# Reshaping a nanobody against Kinase-associated lipoprotein B

The target is Kinase-associated lipoprotein B from Mammaliicoccus, possibly a single domain of it.

Target sequence: MLYQFPHKTGQYVVEIIDEKGEEKLIQVLAVLKHPRQGDIHNPNEVENVFFHERKALSKYEKRYTSPQFLKEYTLELPDYISSLKSALNELEDKMSKRDNAYSKEALKCIQQLKLDYERQYKTNF

Starting nanobody: QVQLVESGGGSVQAGGSLRLSCAASGSRFWPLRMGWFRQAPGKEREGVAALNWLEGKTYYADSVKGRFTVSLDNAKNTVYLQMNSLKPEDTALYYCAADDWYGAGKLSAELYDYWGQGTQVTVSA

Co-folded model of the target and the binder:
């Protein structure tokens, strides 16, 4: 059974691999939403924040979570790398359509992420 | 396609109450930030109330604190706005807004990617 799982770093397709009491141990299988870049506590701001790139969770990364954060996912499971490329491209497209200081900084982070992912996965992003 | 549908608007006399609802739908859509905005004729759109699903934190404009309450039914992807002690200056077109990235549930419209068509609230003296 596949589930959609929200996390502070994005949204994912996951599966349950174990249970501990009421918590579920899940592992990441695909990326649905790439993390926004910058400070999540001051979203869309560049001043007075330290602007870091943020990676999506890796395939098979594991987390414990409560069942309330899991919704059944009934669509086909995409390939992890393909889903990561698509999610990052969606974020890039969104930032490219804006003309503000935040989007310019976010785009710099996205270009660096492409290089990091290319090294990590040995494929073009 | 993400779709936000507001309901519950109408006309009331000052001092009355209304409850607005906003149902969110769409495959793979999990709103992590939901809020209410309003726009009166000749004025700019302003944030009214918002909440962050993962943290449970709520945010209110000063003009509505103590009178309005925002709440969420996560199982139905529905946000509510309970409006009490309504005043003529609350007359506006009320919009539901949502975002599926993690972040603070602030009242800035630019944080929200998805918008409803609005529901009219009219408060007569």
């Amino acid at each position: 059974m596949l589930y959609q799982f929200p996390h502070k770093t994005g949204q994912y397709v996951v599966e349950i691999i174990d249970e501990k009491g009421e918590e579920k141990l899940i592992q990441v299988l695909a990326v649905l939403k790439h993390p926004r870049q910058g400070d999540i506590h001051n979203p869309n701001e560049v001043e007075n924040v330290f602007f870091h790139e943020r990676k999506a969770l890796s395939k098979y990364e594991k987390r414990y979570t409560s069942p309330q954060f899991l919704k059944e996912y009934t669509l086909e499971l995409p390939d992890y790398i393909s889903s990561l490329k698509s999610a990052l491209n969606e974020l890039e497209d969104k930032m490219s359509k804006r003309d503000n200081a935040y989007s310019k900084e976010a785009l710099k982070c996205i270009q660096q992420l492409k290089l990091d992912y290319e090294r990590q996965y040995k494929t073009n992003f | 396609q993400v779709q936000l549908v507001e309901s519950g608007g109408g006309s009331v006399q000052a001092g009355g109450s209304l409850r607005l609802s906003c149902a969110a739908s769409g495959s793979r859509f999990w709103p992590l930030r939901m809020g209410w905005f309003r726009q009166a004729p000749g004025k700019e759109r302003e944030g009214v109330a918002a909440l962050n699903w993962l943290e449970g934190k709520t945010y209110y404009a000063d003009s509505v604190k103590g009178r309005f309450t925002v709440s969420l039914d996560n199982a139905k992807n529905t946000v509510y706005l309970q409006m009490n002690s309504l005043k003529p200056e609350d007359t506006a077109l009320y919009y539901c807004a949502a975002d599926d990235w993690y972040g603070a549930g602030k009242l800035s419209a630019e944080l929200y990617d998805y918008w409803g068509q609005g529901t009219q609230v009219t408060v007569s003296a």

Every structure here is a computed model, and whether a substitution strengthens, weakens or maintains binding is likewise a computed judgment, not a laboratory measurement.

## L32N

This design replaces the nanobody's Leu32, in CDR1, with asparagine, and it scores far below the starting design, which serves as the first reference. (Numbering is sequential along each chain.) In the reference, Leu32 rests against the target's Pro6, one greasy surface on another. With Asn32 the model no longer settles on a trustworthy placement, so there are no new contacts to read. A likely reason is that asparagine's polar side chain is a poor partner for proline. The starting design remains the reference.

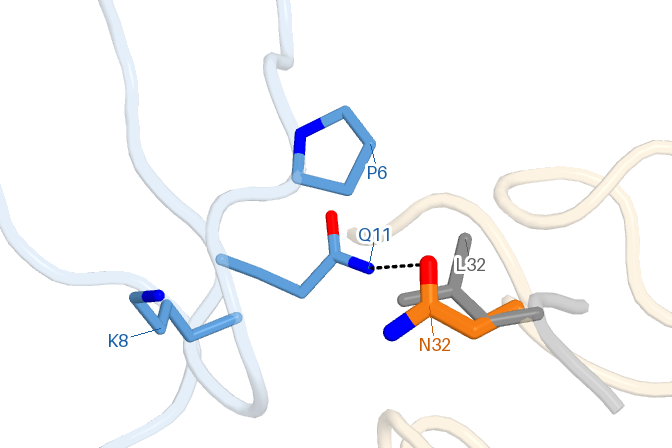
Close-up of L32N, with the old side chain in gray, the new one in orange and target residues, including Pro6, Lys8 and Gln11, in blue. In every panel, a dashed line is a polar contact in that particular model; the text goes by what most predictions agree on, which may be fewer bonds.

## W101Y

Here Trp101, in the nanobody's CDR3, becomes tyrosine, and the substitution is predicted to be harmless: the design scores level with the reference. Trp101 lies across the target's Lys33, Arg36, Leu91 and Lys94, and its side chain hydrogen-bonds to the backbone of target His34. Tyr101 keeps that hydrogen bond and the contacts with Lys33 and Arg36, adds Thr9, and gives up Leu91 and Lys94. Tyrosine is smaller but still aromatic and able to hydrogen-bond, which may be why so little changes. A tie does not displace the reference, so Trp101 stays.

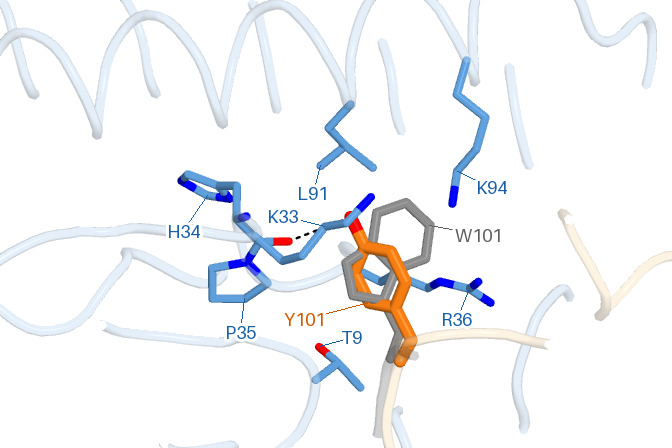
Close-up of W101Y, with target residues Lys33, His34, Arg36, Leu91 and Lys94 among those drawn.

## D99L

Asp99, also in CDR3, is exchanged for leucine, and the modelled interface deteriorates. In the reference, Asp99 forms a salt bridge with the target's Arg36. Leu99 makes no steady contact with the target at all. Leucine can neither pair with a positive charge nor offer a polar group, which probably counts against it beside an arginine. The nanobody's Arg28 finds a salt bridge with target Glu90, but loses its contacts with Tyr73 and Leu75. Asp99 is kept.

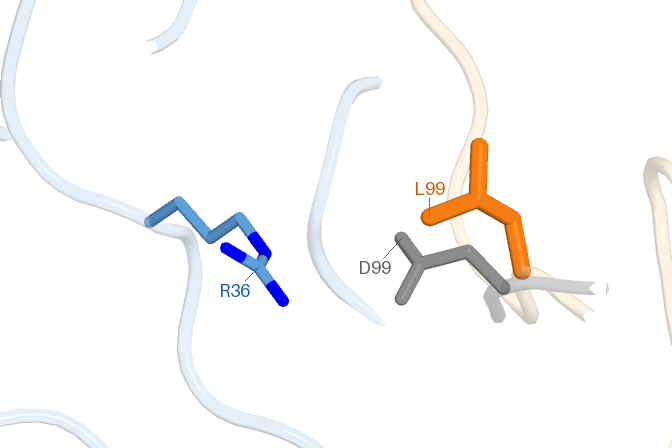
Close-up of D99L beside the target's Arg36.

## W30R

In this design arginine takes the place of Trp30 in CDR1, and it ranks far lower than the reference. Trp30 is a broad anchor: it touches the target's Gln4, Pro6, Phe69, Leu70 and Lys71, while its backbone hydrogen-bonds to Gln11. With Arg30 the model offers no dependable placement. Arginine lacks tryptophan's wide aromatic surface and brings a positive charge towards Lys71, which is already positive, so a poor fit is easy to imagine. The reference does not change.

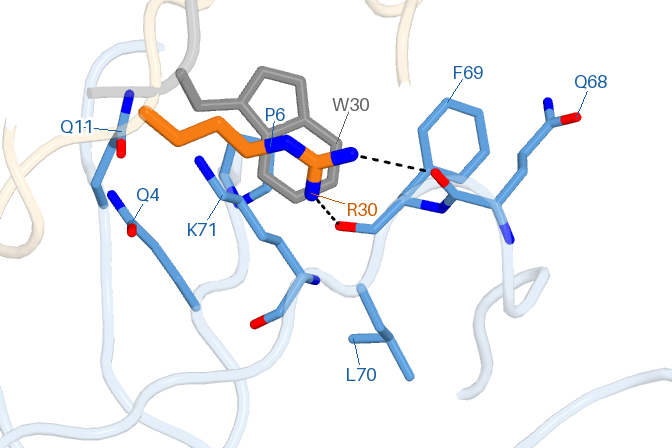
Close-up of W30R, with target residues Gln4, Pro6, Phe69, Leu70 and Lys71 among those drawn.

## L32G and Y102G

Two nanobody residues, Leu32 in CDR1 and Tyr102 in CDR3, both become glycine, and together they are predicted to be severely harmful. In the reference, Leu32 meets the target's Pro6, while Tyr102 lies against Lys8 and Ile40. The model cannot place the double variant with any confidence. Glycine has no side chain to fill either spot, a plausible cause, but the pair cannot show how much each loss contributes. Neither substitution is carried forward.

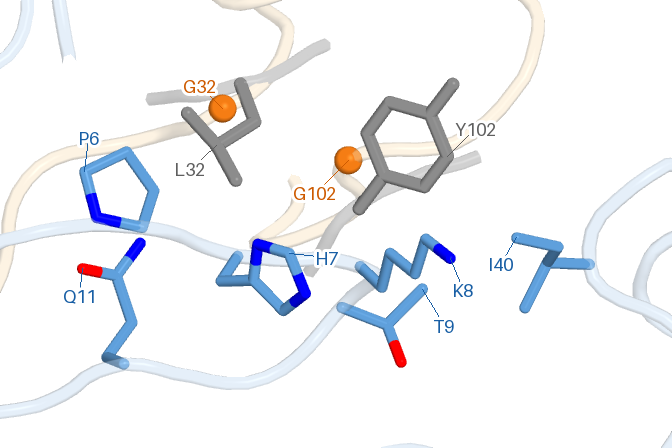
Close-up of L32G and Y102G, with target residues Pro6, Lys8 and Ile40 among those drawn.

## Y102N and E110Y

Tyr102 becomes asparagine while Glu110, further along CDR3, becomes tyrosine, and this design too falls far below the reference. Tyr102 contacts the target's Lys8 and Ile40; Glu110 merely grazes Asn44 and Arg98. The variant has no reliable modelled pose. Asparagine is smaller and has no ring to cover Ile40, while E110Y removes a negative charge near Arg98. Either could matter, and the pair does not separate them. Both original residues stay.

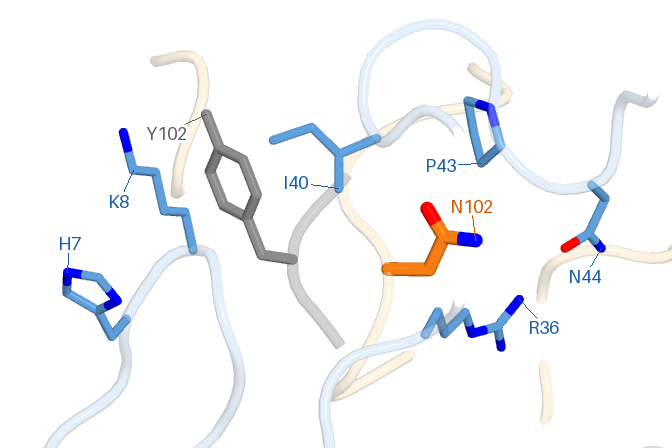
Close-up of Y102N, with the variant laid onto the earlier design's pose near target residues Lys8, Ile40 and Pro43.

## Y102L

Now Tyr102 alone changes, to leucine, and the design scores below the reference, though without the collapse seen in the two preceding pairs. Leu102 lets go of the target's Lys8 and Ile40 and touches Pro6 instead. Elsewhere, Trp101 gains Thr9 and Pro43, but the backbone hydrogen bond from Trp30 to Gln11 disappears, as does the contact between the nanobody's Trp53 and target Phe69. Leucine is greasy yet has neither ring nor hydroxyl, so greasiness alone seems not to be enough here. Tyr102 remains.

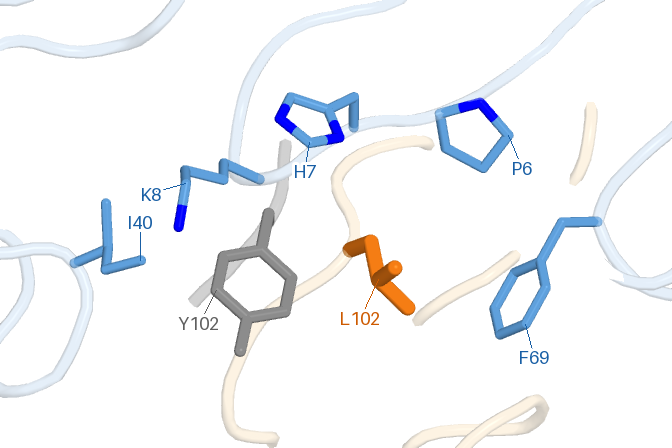
Close-up of Y102L, with target residues Pro6, Lys8 and Ile40 among those drawn.

## A104P

Proline replaces Ala104 in CDR3, and the predicted effect is neutral, with the design ranking about where the reference does. Ala104 only skims the target's Ile40, His41 and Pro43, whereas Pro104 makes a fuller contact with Pro43. Against that, Trp101 loses its side-chain hydrogen bond to the backbone of target His34. Perhaps the small greasy gain and the lost hydrogen bond offset each other. The reference keeps its alanine.

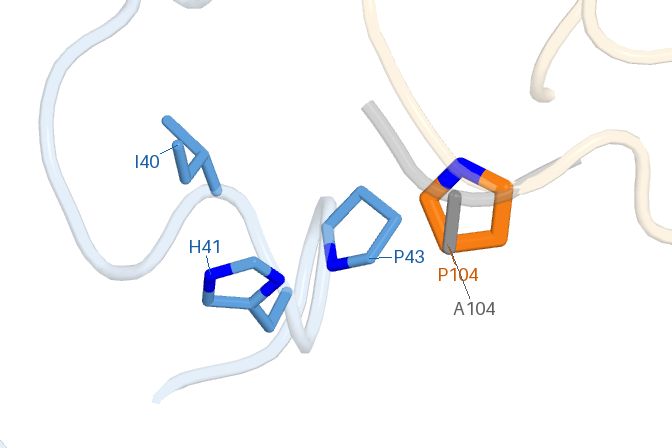
Close-up of A104P near the target's Ile40, His41 and Pro43.

## D100Y and K106N

Two CDR3 residues change at once, Asp100 to tyrosine and Lys106 to asparagine, and the modelled interface deteriorates drastically. Asp100 does a good deal in the reference: it forms a salt bridge with the target's Lys33, lies against the same residue, and hydrogen-bonds to Gln11 through its backbone. Lys106 only brushes His41, Asn42 and Glu45. The variant has no credible placement. Removing the negative charge opposite Lys33 is a reasonable suspect, though K106N came along and cannot be cleared. Both changes are dropped.

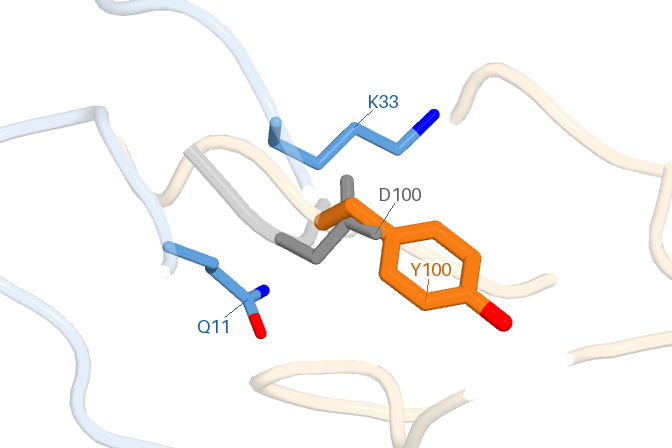
Close-up of D100Y near the target's Gln11 and Lys33.

## W53V

Trp53, in CDR2, is replaced by valine, and the design ranks higher than the reference. Trp53 sits against the target's Phe69; the smaller Val53 barely reaches it. On its face that is a loss, and the local contacts do not explain the gain. Elsewhere in the model, Trp101 picks up the target's Pro35 and Ala104 settles against Pro43. One cautious reading is that a side chain as bulky as tryptophan is not needed at this spot. W53V is carried forward, and the design containing it is the new reference.

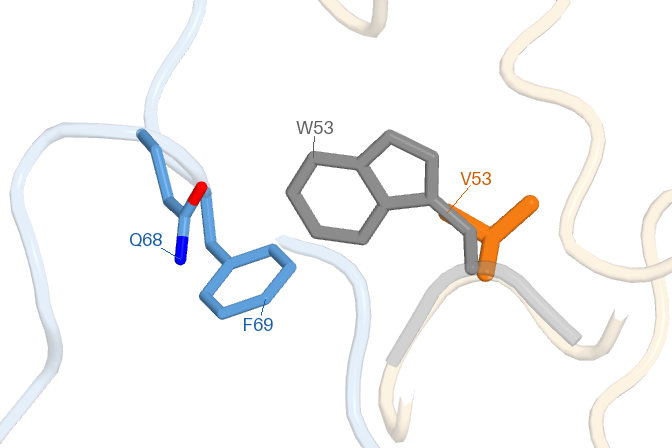
Close-up of W53V near the target's Gln68 and Phe69.

## Y102W and S108P

Built on the W53V reference, this design turns Tyr102 into tryptophan and Ser108, also in CDR3, into proline; it scores far below that reference. Trp102 still touches the target's Lys8 but loses Ile40. Position 108 has no steady target contact before or after. Farther away, Arg28 loses Tyr73, Leu54 loses His7, and the hydrogen bond from Asn77 to Lys71 is gone. Proline is rigid and might disturb the loop, but this pair alone cannot apportion the blame. Neither substitution is kept.

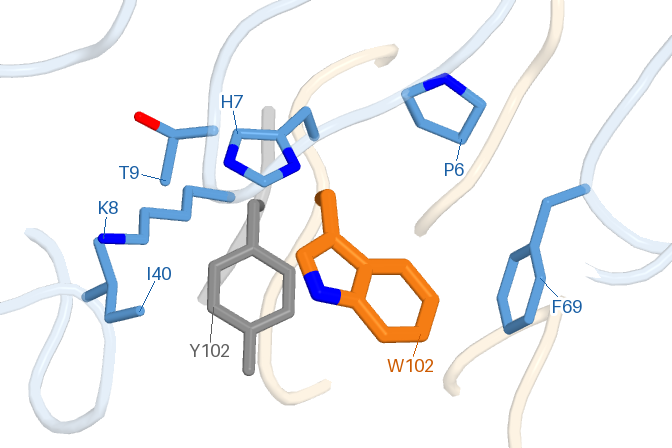
Close-up of Y102W from the design that also carries S108P, with target residues Lys8, Thr9 and Ile40 among those drawn.

## Y102W

The same tryptophan is now tried without the proline, and it is still predicted to be harmful, though less severely than the pair. Trp102 keeps the target's Lys8 and Ile40 and even adds Thr9, so its own contacts do not account for the lower rank. The losses lie elsewhere: Leu54 no longer meets His7, and Trp101 no longer meets Pro35. Tryptophan is larger than tyrosine and lacks its hydroxyl, which may make it a less comfortable fit. The W53V design remains the reference.

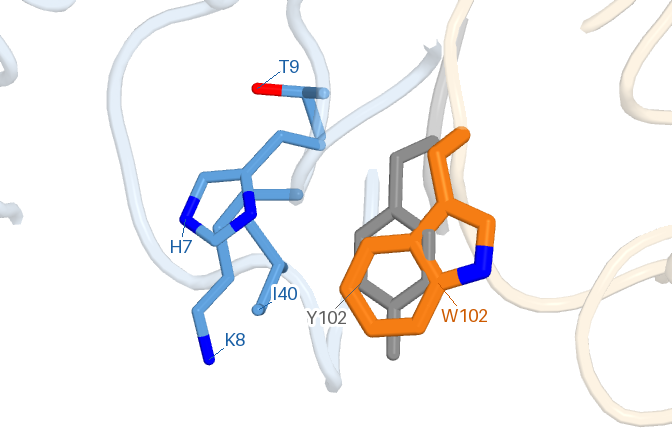
Close-up of Y102W as a single substitution near the target's His7, Lys8, Thr9 and Ile40.

## D99N

Asp99 gives way to asparagine, and the design scores on a par with the reference. In the W53V model, Asp99 forms salt bridges with both Arg36 and Lys94 of the target; Asn99 merely grazes Arg36. Meanwhile the nanobody's Asp113 takes up a salt bridge with Arg36, which may compensate for the missing charge. Other contacts slip away, including Leu32 with Gln11 and Trp101 with Lys33, without a visible penalty. Asp99 stays in the reference.

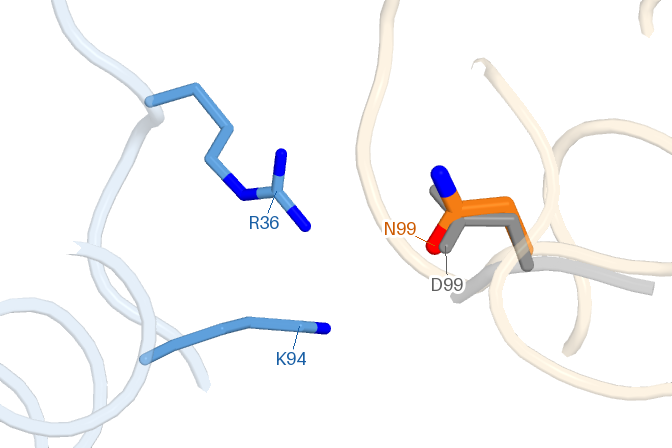
Close-up of D99N near the target's Arg36 and Lys94.

## Y102D

Aspartate takes over from Tyr102, and the design ranks lower than the reference. The ring's contacts with the target's Lys8 and Ile40 vanish; in exchange, the side chain of Asp102 hydrogen-bonds to the backbone of Thr9. Contacts from Leu32 to Gln11, Leu54 to His7 and Trp101 to Pro35 are lost too. Aspartate is small and charged, so it probably cannot replace tyrosine's cover over greasy Ile40. The tyrosine is retained.

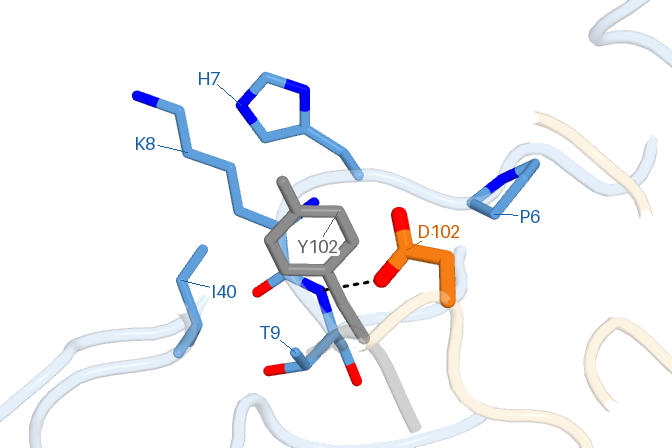
Close-up of Y102D, with target residues Lys8, Thr9 and Ile40 among those drawn.

## W30F and K106V

Phenylalanine replaces Trp30 as valine replaces Lys106, and the modelled interface is worse than the reference. Phe30 holds on to the target's Gln4, Pro6, Phe69 and Lys71 and to the backbone hydrogen bond with Gln11, but Leu70 is out of reach. Lys106 only grazes His41, and Val106 has no steady contact. Phenylalanine's smaller ring could explain part of the decline, but with two changes the cause stays open. Both are set aside.

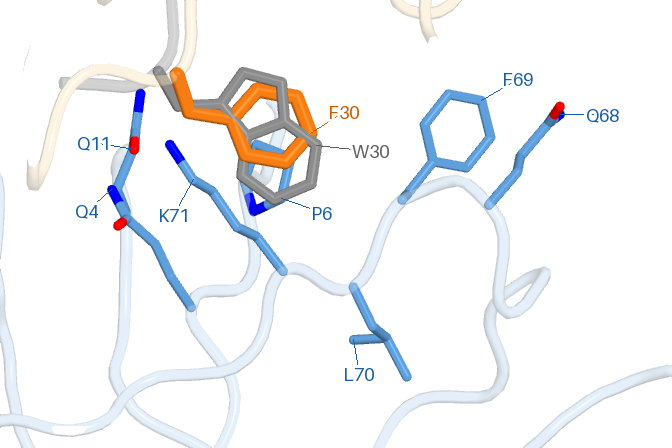
Close-up of W30F from the design that also carries K106V, with target residues Gln4, Pro6, Phe69, Leu70 and Lys71 among those drawn.

## W101E and G103S

In CDR3, Trp101 becomes glutamate and Gly103 becomes serine, and the pair is predicted to be helpful, lifting the design above the reference. Glu101 gives up the target's Pro35 and Leu91 but forms salt bridges with Arg36 and Lys94 and still touches Lys33. Ser103 contacts Ile40 and Pro43, where Gly103 only grazed Ile40. Asp99 loses its salt bridge with Arg36. A negative charge suits this positive patch, a likely contributor, though the credit belongs to the pair. Both substitutions join W53V in the new reference.

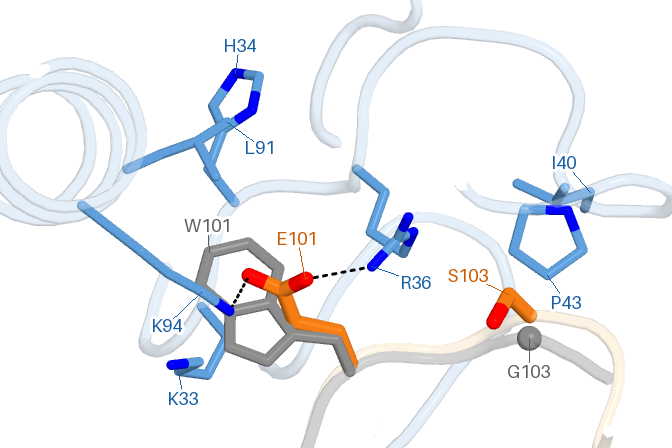
Close-up of W101E and G103S, with target residues Arg36, Ile40, Pro43 and Lys94 among those drawn.

## W30F

Phenylalanine returns at position 30, this time alone and on the updated reference, and the design scores below it. As before, Phe30 keeps the target's Gln4, Pro6, Phe69 and Lys71 and the backbone hydrogen bond to Gln11, while losing Leu70. Hydrogen bonds from the nanobody's Asn74 and Asn77 to the target also disappear. The smaller aromatic surface is a plausible reason. Trp30 stays, and the reference is unchanged.

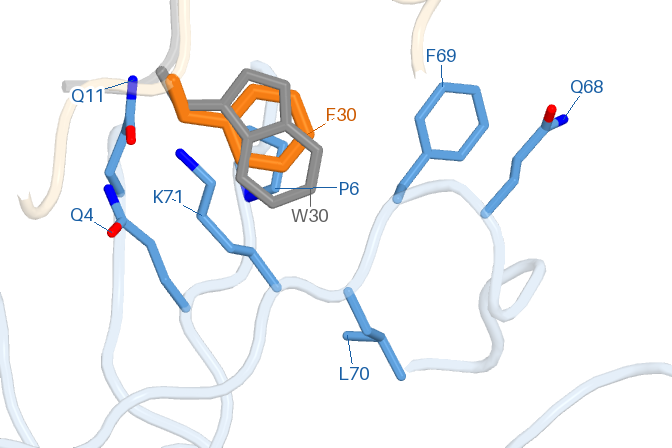
Close-up of W30F as a single substitution, with target residues Gln4, Pro6, Phe69, Leu70 and Lys71 among those drawn.

## The best design

The best design overall carries W53V, W101E and G103S. It ranks far above the starting nanobody, and its modelled interface is a confident one.

Best nanobody: QVQLVESGGGSVQAGGSLRLSCAASGSRFWPLRMGWFRQAPGKEREGVAALNVLEGKTYYADSVKGRFTVSLDNAKNTVYLQMNSLKPEDTALYYCAADDEYSAGKLSAELYDYWGQGTQVTVSA

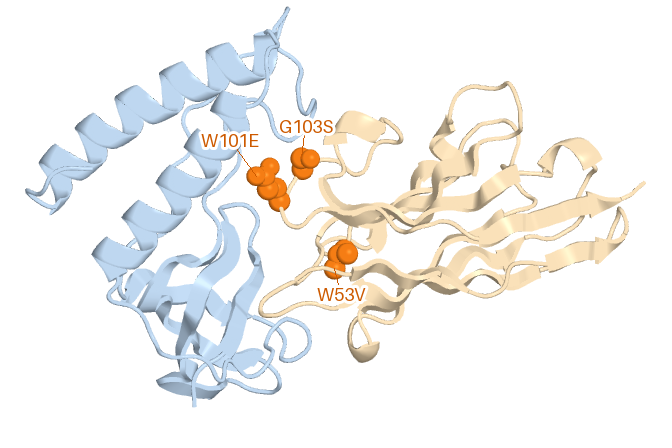
The whole final complex, with the target in pale blue, the binder in pale orange and the side chains that differ from the start as orange spheres.

## What this target wants from a binder

The predictions favor a binder that pairs greasy and aromatic CDR1 side chains with a negatively charged CDR3. At position 30 they favor tryptophan, spread over the target's Gln4, Pro6, Phe69, Leu70 and Lys71: phenylalanine costs something, arginine far more. Position 32 calls for a greasy side chain against Pro6. Asparagine fails there alone, and glycine fails in a pair.

Tyrosine is the choice at position 102, beside Lys8 and Ile40. Leucine, tryptophan and aspartate each score lower on their own, so neither greasiness, ring size nor charge alone replaces it.

The target's Lys33, Arg36, Lys94 and Arg98 reward acidic partners. Asp100 faces Lys33, and Asp113 faces Lys94 and Arg98, although Asp100 was changed only in a pair and Asp113 never. Glutamate at 101 fits the same pattern, with its credit shared with Ser103. Position 99 is more forgiving: asparagine is tolerated, leucine is not.

Bulk is not always an asset, since valine outranks tryptophan at position 53. What the predictions advise against is a positive charge at position 30, a polar side chain at position 32, and any of the tested replacements for Tyr102.